# Nanobody mutations against ribosomal protein eS24

An asparagine sits on a strand of the target, just before a helical stretch bearing a glutamate and two leucines. These residues form part of the site that a 123-residue nanobody faces on small ribosomal subunit protein eS24 from Methanocorpusculaceae. All structures and binding outcomes here are computed, not measured.

Target sequence: MEIKITSNTRNELLSRNELAFTASYDGATPARSDIGAKIAAMQNTPVENLILSPLKGRFGTRAVTGVARIYDTPEALKATEREFLIARGQPKAEKEE

Starting nanobody: ELQLVESGGGLVQAGGSLTVSCAASGFTVRNYAVGWSRQAPGKERELVAMIGSGGETKYADTVEGRFTISRDNAKNTLYLQMNSLKPEDTAMYYCVASGIRRVDGYPVSELYWGQGTQVTVSG

A model of the two together, with the target as the first chain:
Amino acid sequence: MEIKITSNTRNELLSRNELAFTASYDGATPARSDIGAKIAAMQNTPVENLILSPLKGRFGTRAVTGVARIYDTPEALKATEREFLIARGQPKAEKEE
Amino acid sequence: ELQLVESGGGLVQAGGSLTVSCAASGFTVRNYAVGWSRQAPGKERELVAMIGSGGETKYADTVEGRFTISRDNAKNTLYLQMNSLKPEDTAMYYCVASGIRRVDGYPVSELYWGQGTQVTVSG
Repeated sequence: MEIKITSNTRNELLSRNELAFTASYDGATPARSDIGAKIAAMQNTPVENLILSPLKGRFGTRAVTGVARIYDTPEALKATEREFLIARGQPKAEKEE
Repeated sequence: ELQLVESGGGLVQAGGSLTVSCAASGFTVRNYAVGWSRQAPGKERELVAMIGSGGETKYADTVEGRFTISRDNAKNTLYLQMNSLKPEDTAMYYCVASGIRRVDGYPVSELYWGQGTQVTVSG
């Protein structure tokens, strides 16, 4: 399994980095936990500081894409992820071009 | 157009109080995480306070108990009340908001920063 980080965005306000990635594999589809652990190791951070987005794949390909959100501390992760779930219940979705 | 405009900075004596404010336009502060960051000369930028969309607040250890973040959703304005100011609080104070963009269906952060307002604590 090979991980390619395609972008890394720092969100200082939320104490996290947001990494877009592609995971390529030869055999069976890797578990989400394996993908998360490899990204955490590449970034020298504990796995408990990392949350993965839903993963997207394509039929006939051996690759998945997603975003890893890596927090500075587990406390920041716990506080912020709960808030984002509440915010997702709001009717507003913003898009800047 | 997304804009953040800080005001209220100035010179204040140690032990004094000061309120800085940030007027936001082009987005609704209620629905986003917003906060204040500061940068002293020769130092890295430091988040001092944030308020989340759900109203939860967080403070840096260095300012907890002395600073209070609040927002006025009707005026779309963010505030930082600074009490018991110390010379080490001297810095440029920036308003910051975490916007959201969708890139290929994924929500990705986009931070918006004001120009900053200088707070100088003498004594």

Numbering is sequential along each chain and follows no antibody scheme. Each variant is made from the running best, initially the starting nanobody, and compared with it.

## V108I and S109D

Q: Are V108I and S109D, both in CDR3, likely to make the binder stickier toward the target?

A: No, likely less sticky. Binder S109 hydrogen-bonds to target N11, R16 and E18, while binder V108 only grazes target T9 and E18. The variant has no reliable pose. Aspartate may be repelled by target E18, but the effects of the two mutations cannot be separated.

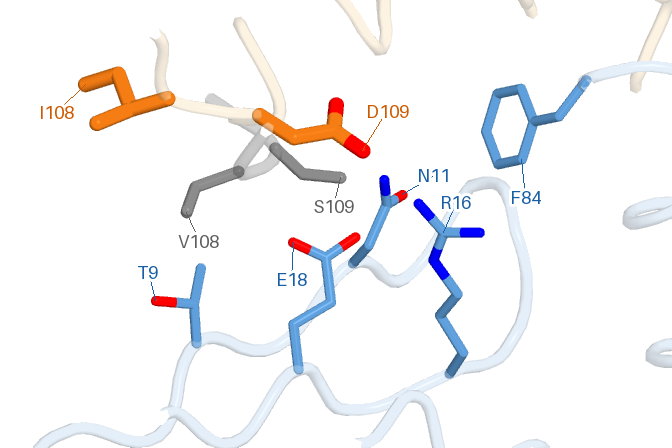
V108I and S109D overlaid on the earlier pose, with old side chains gray, new ones orange, and target residues including N11, R16 and E18 blue. Here and below, any dashes link polar atoms that lie close in one sampled model; the description keeps to bonds found in a majority of the models.

## S109I

Q: Evaluate S109I alone: better binder, worse binder, or equivalent?

A: A worse binder, by prediction. Isoleucine lacks the hydroxyl that binder S109 offers to the polar cluster of target N11, R16 and E18. The variant cannot be placed with confidence, but a bulky hydrocarbon plausibly suits that cluster poorly.

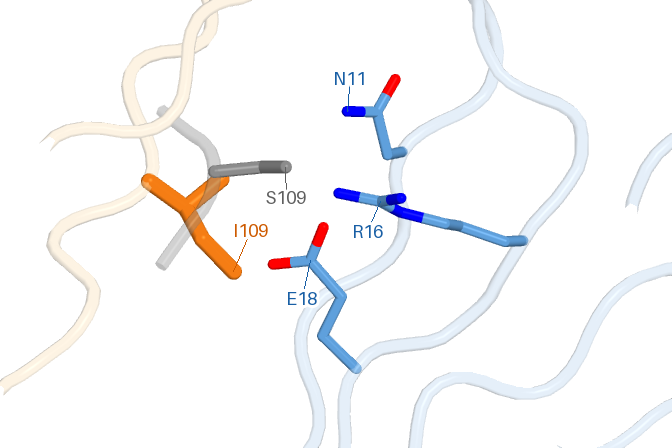
S109I overlaid on the earlier pose, beside target N11, R16 and E18.

## A33S and E110D

Q: Estimate whether A33S in CDR1, with E110D in CDR3, improves, impairs, or maintains binding.

A: It likely impairs binding. Binder A33 lightly touches target L13 and L14, and binder E110 has no steady partner. Serine may be too polar for those leucines, but the new pose is uncertain and such sparse contacts do not settle the cause.

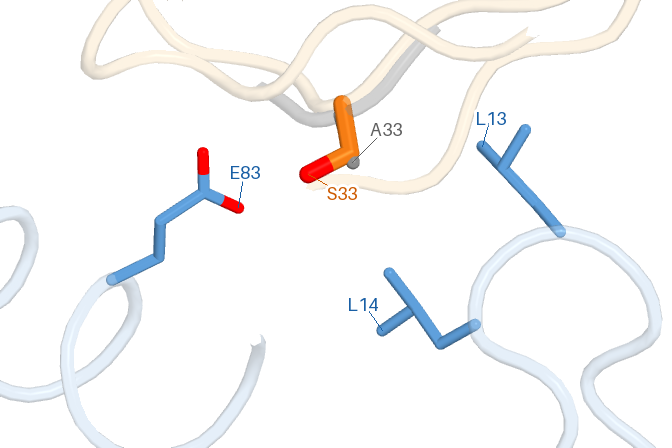
A33S overlaid on the earlier pose, near target L13, L14 and E83.

## S98D and Y106F

Q: What would you expect S98D and Y106F, both in CDR3, to do to the strength of binding, if anything?

A: Probably weaken it. Binder S98 hydrogen-bonds to target N11. Binder Y106 lies against target S53, K56, T65, G66 and V67 and hydrogen-bonds to T65. No dependable pose emerges, and either the added charge or the missing tyrosine hydroxyl could be responsible.

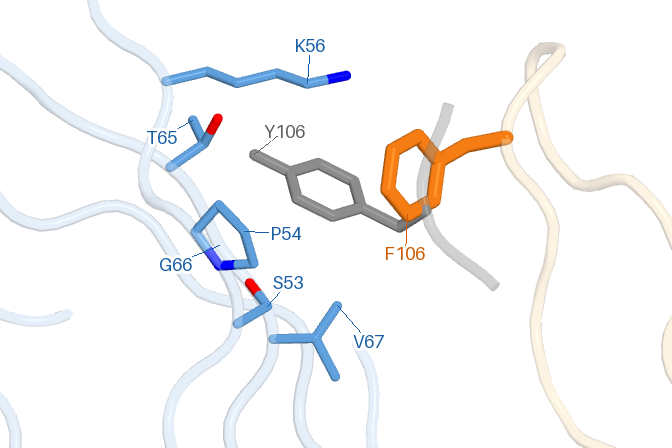
Y106F overlaid on the earlier pose, among target S53, K56, T65 and V67.

## S98T and Y106F

Q: Are S98T and Y106F likely to make the binder stickier?

A: No, likely less sticky. Threonine keeps a hydroxyl that might reach target N11 but adds a methyl branch, while phenylalanine cannot make a side-chain hydrogen bond to target T65. With the variant's placement unresolved, both crowding and lost bonding remain possible.

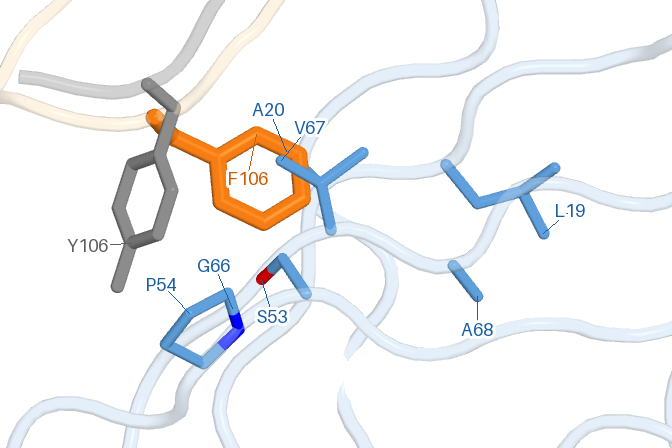
Y106F overlaid on the earlier pose, near target S53, P54, G66 and V67.

## G52P and L111I

Q: Evaluate G52P in CDR2 with L111I in CDR3: better binder, worse binder, or equivalent?

A: The prediction is a worse binder. Binder G52 only brushes target E83, while binder L111 rests against target N11. Proline restricts the backbone and isoleucine branches closer to it, so either might distort its loop, though there is no trustworthy pose to check.

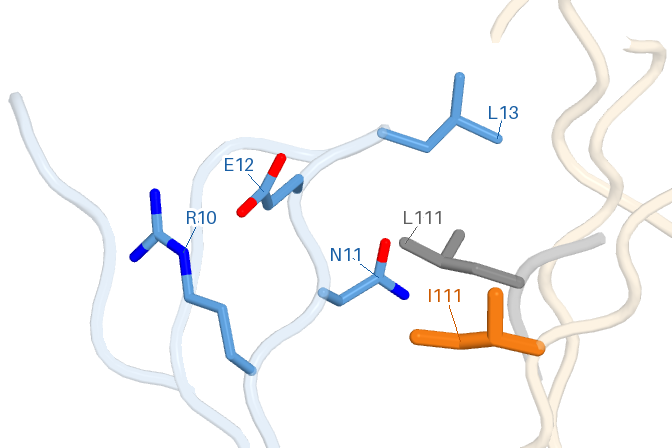
L111I beside target R10, N11, E12 and L13.

## N31D and V108K

Q: Estimate whether N31D in CDR1, with V108K in CDR3, improves, impairs, or maintains binding.

A: The pair likely impairs it. Binder N31 makes no lasting contact, and binder V108 just reaches target T9 and E18. Lysine might seem a partner for that glutamate, but no convincing complex is predicted. The contacts leave this result unexplained.

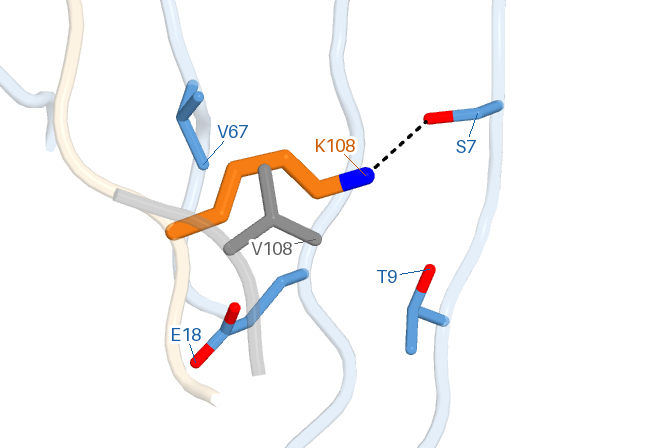
V108K near target S7, T9, E18 and V67.

## A33L and G54F

Q: What would you expect A33L in CDR1 and G54F in CDR2 to do to binding strength, if anything?

A: Probably strengthen it greatly. Where alanine hardly reaches, binder L33 packs against target L13 and L14. Binder F54 leans on target R88, replacing glycine's faint touch on target E83. The pose shifts, and binder R101 gains a hydrogen bond to target T9. Burying more nonpolar surface plausibly helps, though neither mutation is tested alone. This variant becomes the running best.

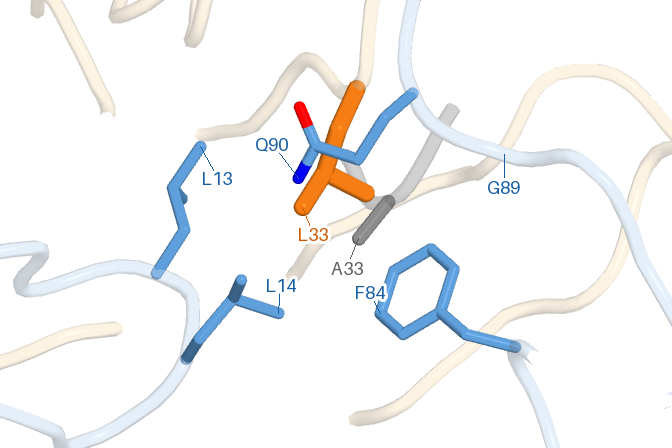
A33L beside target L13, L14 and F84.

## L33F and M50V

Q: Are L33F in CDR1 and M50V in CDR2 likely to make the binder stickier?

A: No, likely less sticky. Binder L33 covers both target leucines, whereas F33, in a shifted pose, packs only against target L14. Binder V50 still meets target L13, as methionine does. A rigid ring may fit the leucine pair less well, although shortening binder residue 50 could also matter.

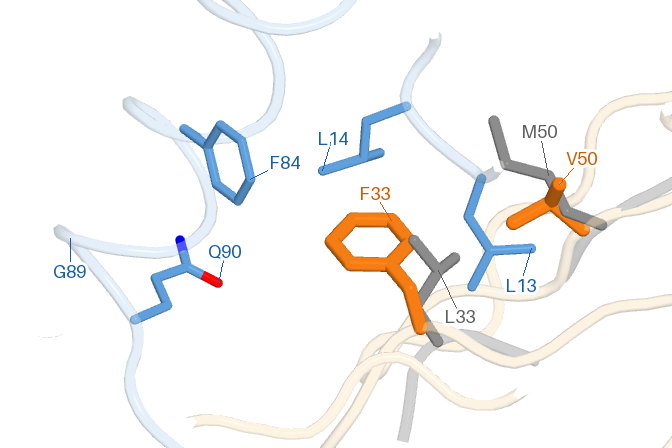
L33F and M50V near target L13, L14 and F84.

## S98L and Y106F

Q: Evaluate S98L with Y106F: better binder, worse binder, or equivalent?

A: A far worse binder is predicted. In the running best, binder S98 hydrogen-bonds to target N11, and binder Y106 to the backbone of target P54, K56 and T65. Both hydroxyls disappear, and the variant finds no settled pose. Removing polar groups from two parts of the interface may be the cause.

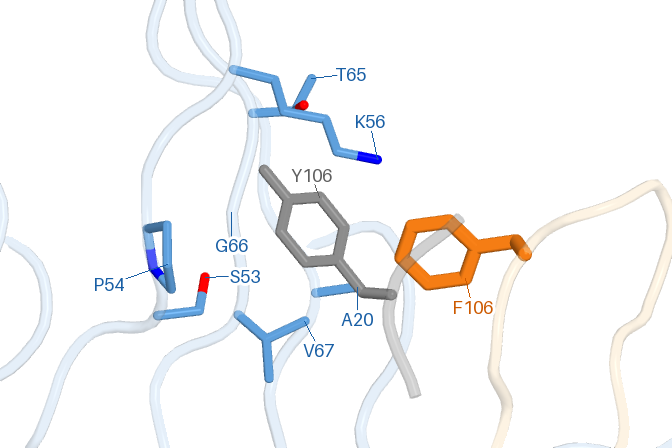
Y106F overlaid on the earlier pose, among target P54, K56, T65 and V67.

## Y106H

Q: Estimate whether Y106H in CDR3 improves, impairs, or maintains binding.

A: It likely improves binding. Histidine gives up packing with target S53 but stays against K56, T65, G66 and V67. Its hydrogen bonds go to the target's T65 and G66 backbone and T65 side chain, while those to P54 and K56 are lost. Binder S37 also gains a hydrogen bond to target E12. A compact polar ring seems to match this strand well, and H106 joins the running best.

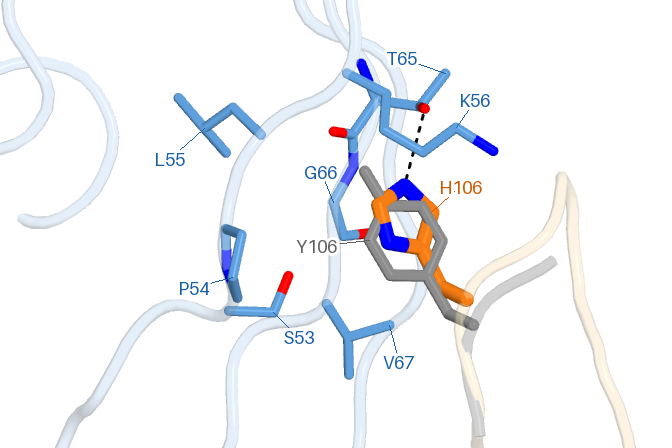
Y106H among target K56, T65, G66 and V67.

## S98V

Q: What would you expect S98V to do to binding strength, if anything?

A: Probably weaken it sharply. Valine cannot reproduce the hydrogen bond from the binder's serine side chain to target N11, and the variant has no reliable placement. Since aspartate, threonine and leucine also appear in lower-ranked variants, albeit alongside Y106F, this position seems to need a small, unbranched, neutral polar side chain.

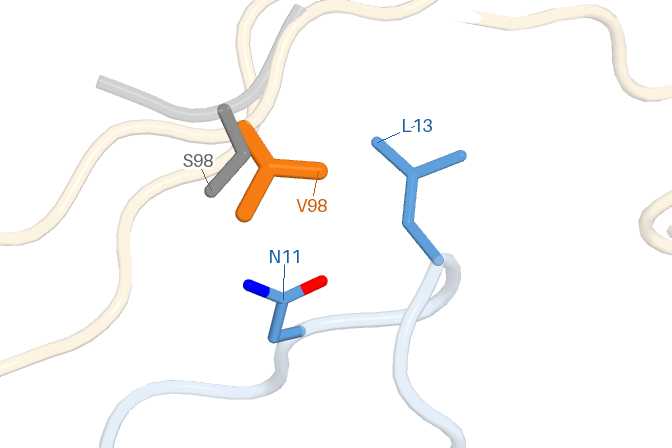
S98V overlaid on the earlier pose, beside target N11 and L13.

## D104Y and S109K

Q: Are D104Y and S109K, both in CDR3, likely to make the binder stickier?

A: No, likely far less sticky. Binder D104 rests on target T65, and its backbone hydrogen-bonds to target K56. Binder S109 bonds to target N11 and E18. The new contacts cannot be modelled confidently. Lysine may be too long for serine's niche despite complementing the glutamate's charge, and the tyrosine may add to the loss.

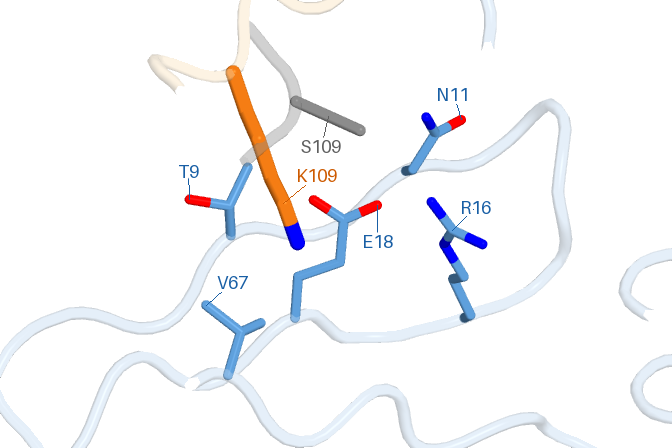
S109K overlaid on the earlier pose, near target N11, R16 and E18.

## S109M

Q: Evaluate S109M: better binder, worse binder, or equivalent?

A: It is expected to be a much worse binder. Methionine is flexible but offers no hydroxyl to target N11 and E18, and no clear pose results. Together with the aspartate, isoleucine and lysine variants, this suggests that binder position 109 depends on serine's combination of small size and hydrogen bonding.

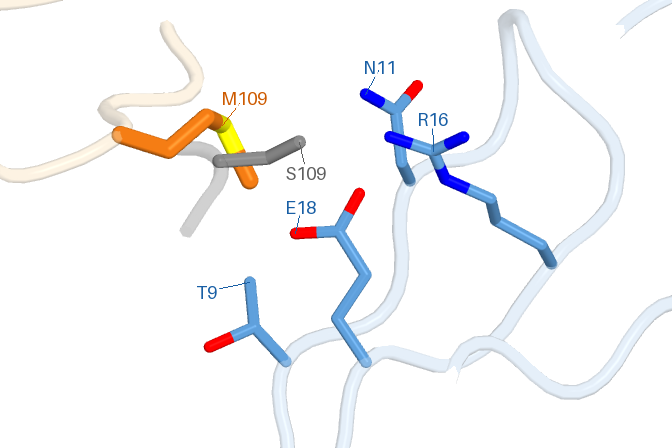
S109M overlaid on the earlier pose, beside target T9, N11, R16 and E18.

## H106S

Q: Estimate whether H106S improves, impairs, or maintains binding.

A: It likely impairs binding. Binder H106 packs along the target strand and hydrogen-bonds to T65 and G66, whereas serine merely skims target S53, K56, G66 and V67. A new backbone hydrogen bond from binder G105 to target K56 apparently does not compensate. Polarity seems insufficient here without the size to reach the surface.

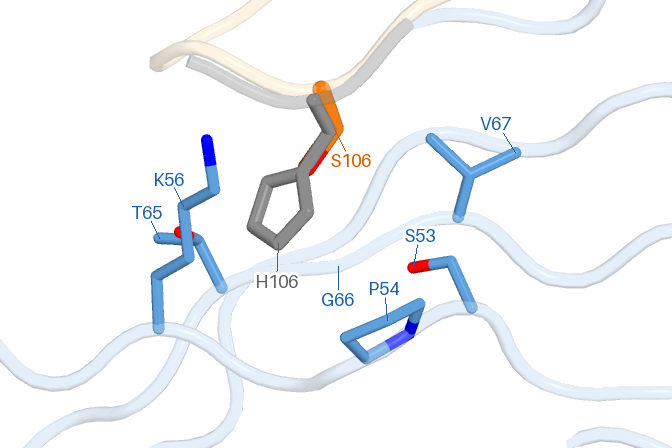
H106S among target S53, K56, T65, G66 and V67.

## Y32R and F54G

Q: What would you expect Y32R in CDR1 and F54G in CDR2 to do to binding strength, if anything?

A: Probably strengthen it. In the running best, binder Y32 and F54 only graze target A93 and A87, respectively, and neither replacement holds a steady contact. The pose shifts, and binder M50 loses its packing against target L13. These contacts do not explain the gain, though they suggest the phenylalanine is dispensable by this stage. Both mutations enter the running best.

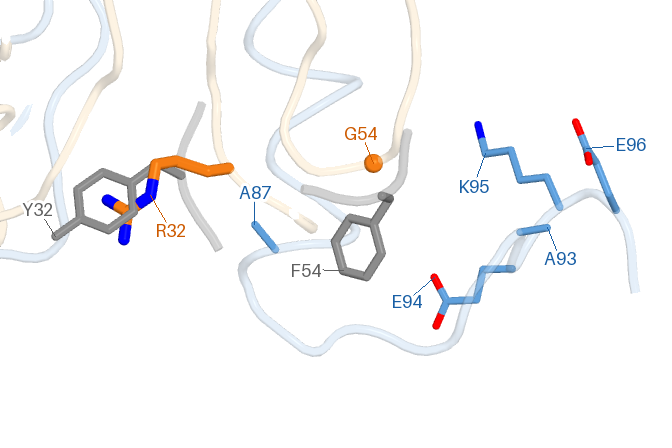
Y32R and F54G with target A87, A93, E94, K95 and E96.

## D104K and H106Q

Q: Are D104K and H106Q likely to make the binder stickier?

A: No, likely less sticky. Binder D104 now forms a salt bridge with target R58 and rests on T65. Lysine trades these for packing on target T6 and a backbone hydrogen bond with E97, and binder V103 gains contact with target S7. Glutamine keeps histidine's bonds to target T65 but loses the G66 bond and K56 packing. Either the charge reversal or the missing ring could account for the decline.

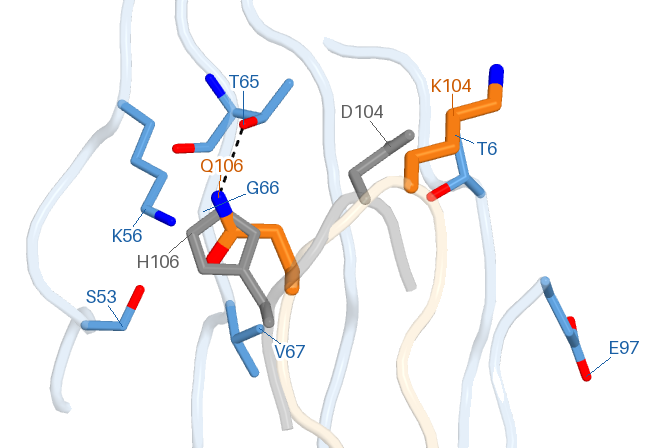
D104K and H106Q near target T6, K56, T65, G66 and E97.

## R32Y and H106F

Q: Evaluate R32Y with H106F: better binder, worse binder, or equivalent?

A: A worse binder, as computed. Phenylalanine keeps histidine's packing partners but loses its hydrogen bonds to target T65 and G66. Binder Y32, unlike arginine, lies against target P91 and A93. As the pose shifts, binder M50 regains target L13 and binder I100 engages target E94 and K95, while binder D104 leaves target T65. The added contacts apparently fail to offset the losses along the strand, though neither mutation is isolated.

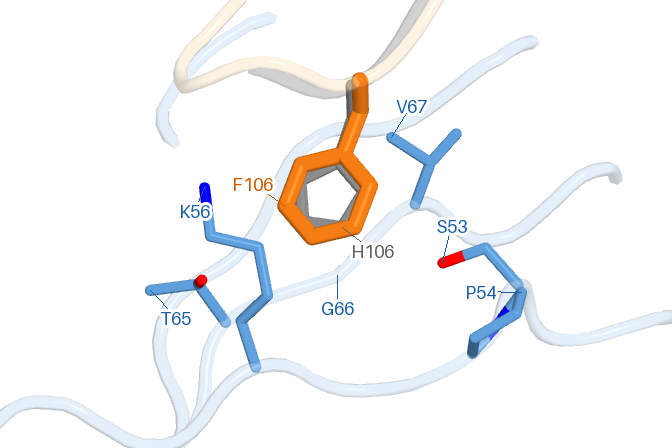
H106F among target K56, T65, G66 and V67.

## What the target wants from a binder

The overall best is the variant produced by Y32R and F54G. It differs from the start by Y32R, A33L and Y106H, with position 54 back to glycine. Its predicted binding is far better than the start's, and its modelled interface is moderately confident.

Final sequence: ELQLVESGGGLVQAGGSLTVSCAASGFTVRNRLVGWSRQAPGKERELVAMIGSGGETKYADTVEGRFTISRDNAKNTLYLQMNSLKPEDTAMYYCVASGIRRVDGHPVSELYWGQGTQVTVSG

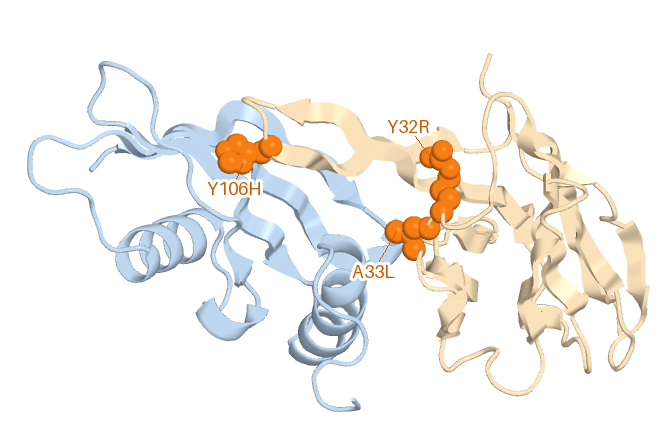
The whole final complex, with the target pale blue, the binder pale orange, and the side chains from Y32R, A33L and Y106H as orange spheres.

The predictions favor small hydroxyl side chains around target N11. Binder S98 and S109 both hydrogen-bond to it, with S109 also engaging target E18 and binder L111 packing alongside. On the target strand from T65 to V67, they favor a ring that both packs and hydrogen-bonds, with histidine the best residue tried at binder position 106.

Target L13 and L14 appear to suit aliphatic partners: binder L33 covers both, and binder L47 and V96 add packing on the first. Complementary charges complete the modelled interface, pairing binder D104 with target R58 and binder R45 with target E12.

The predictions disfavor larger or charged replacements for the two serines, and a tiny or purely nonpolar side chain at binder position 106. More tentatively, because the evidence comes from paired mutations, they also disfavor an aromatic ring at binder position 33 and loss of the negative charge at 104.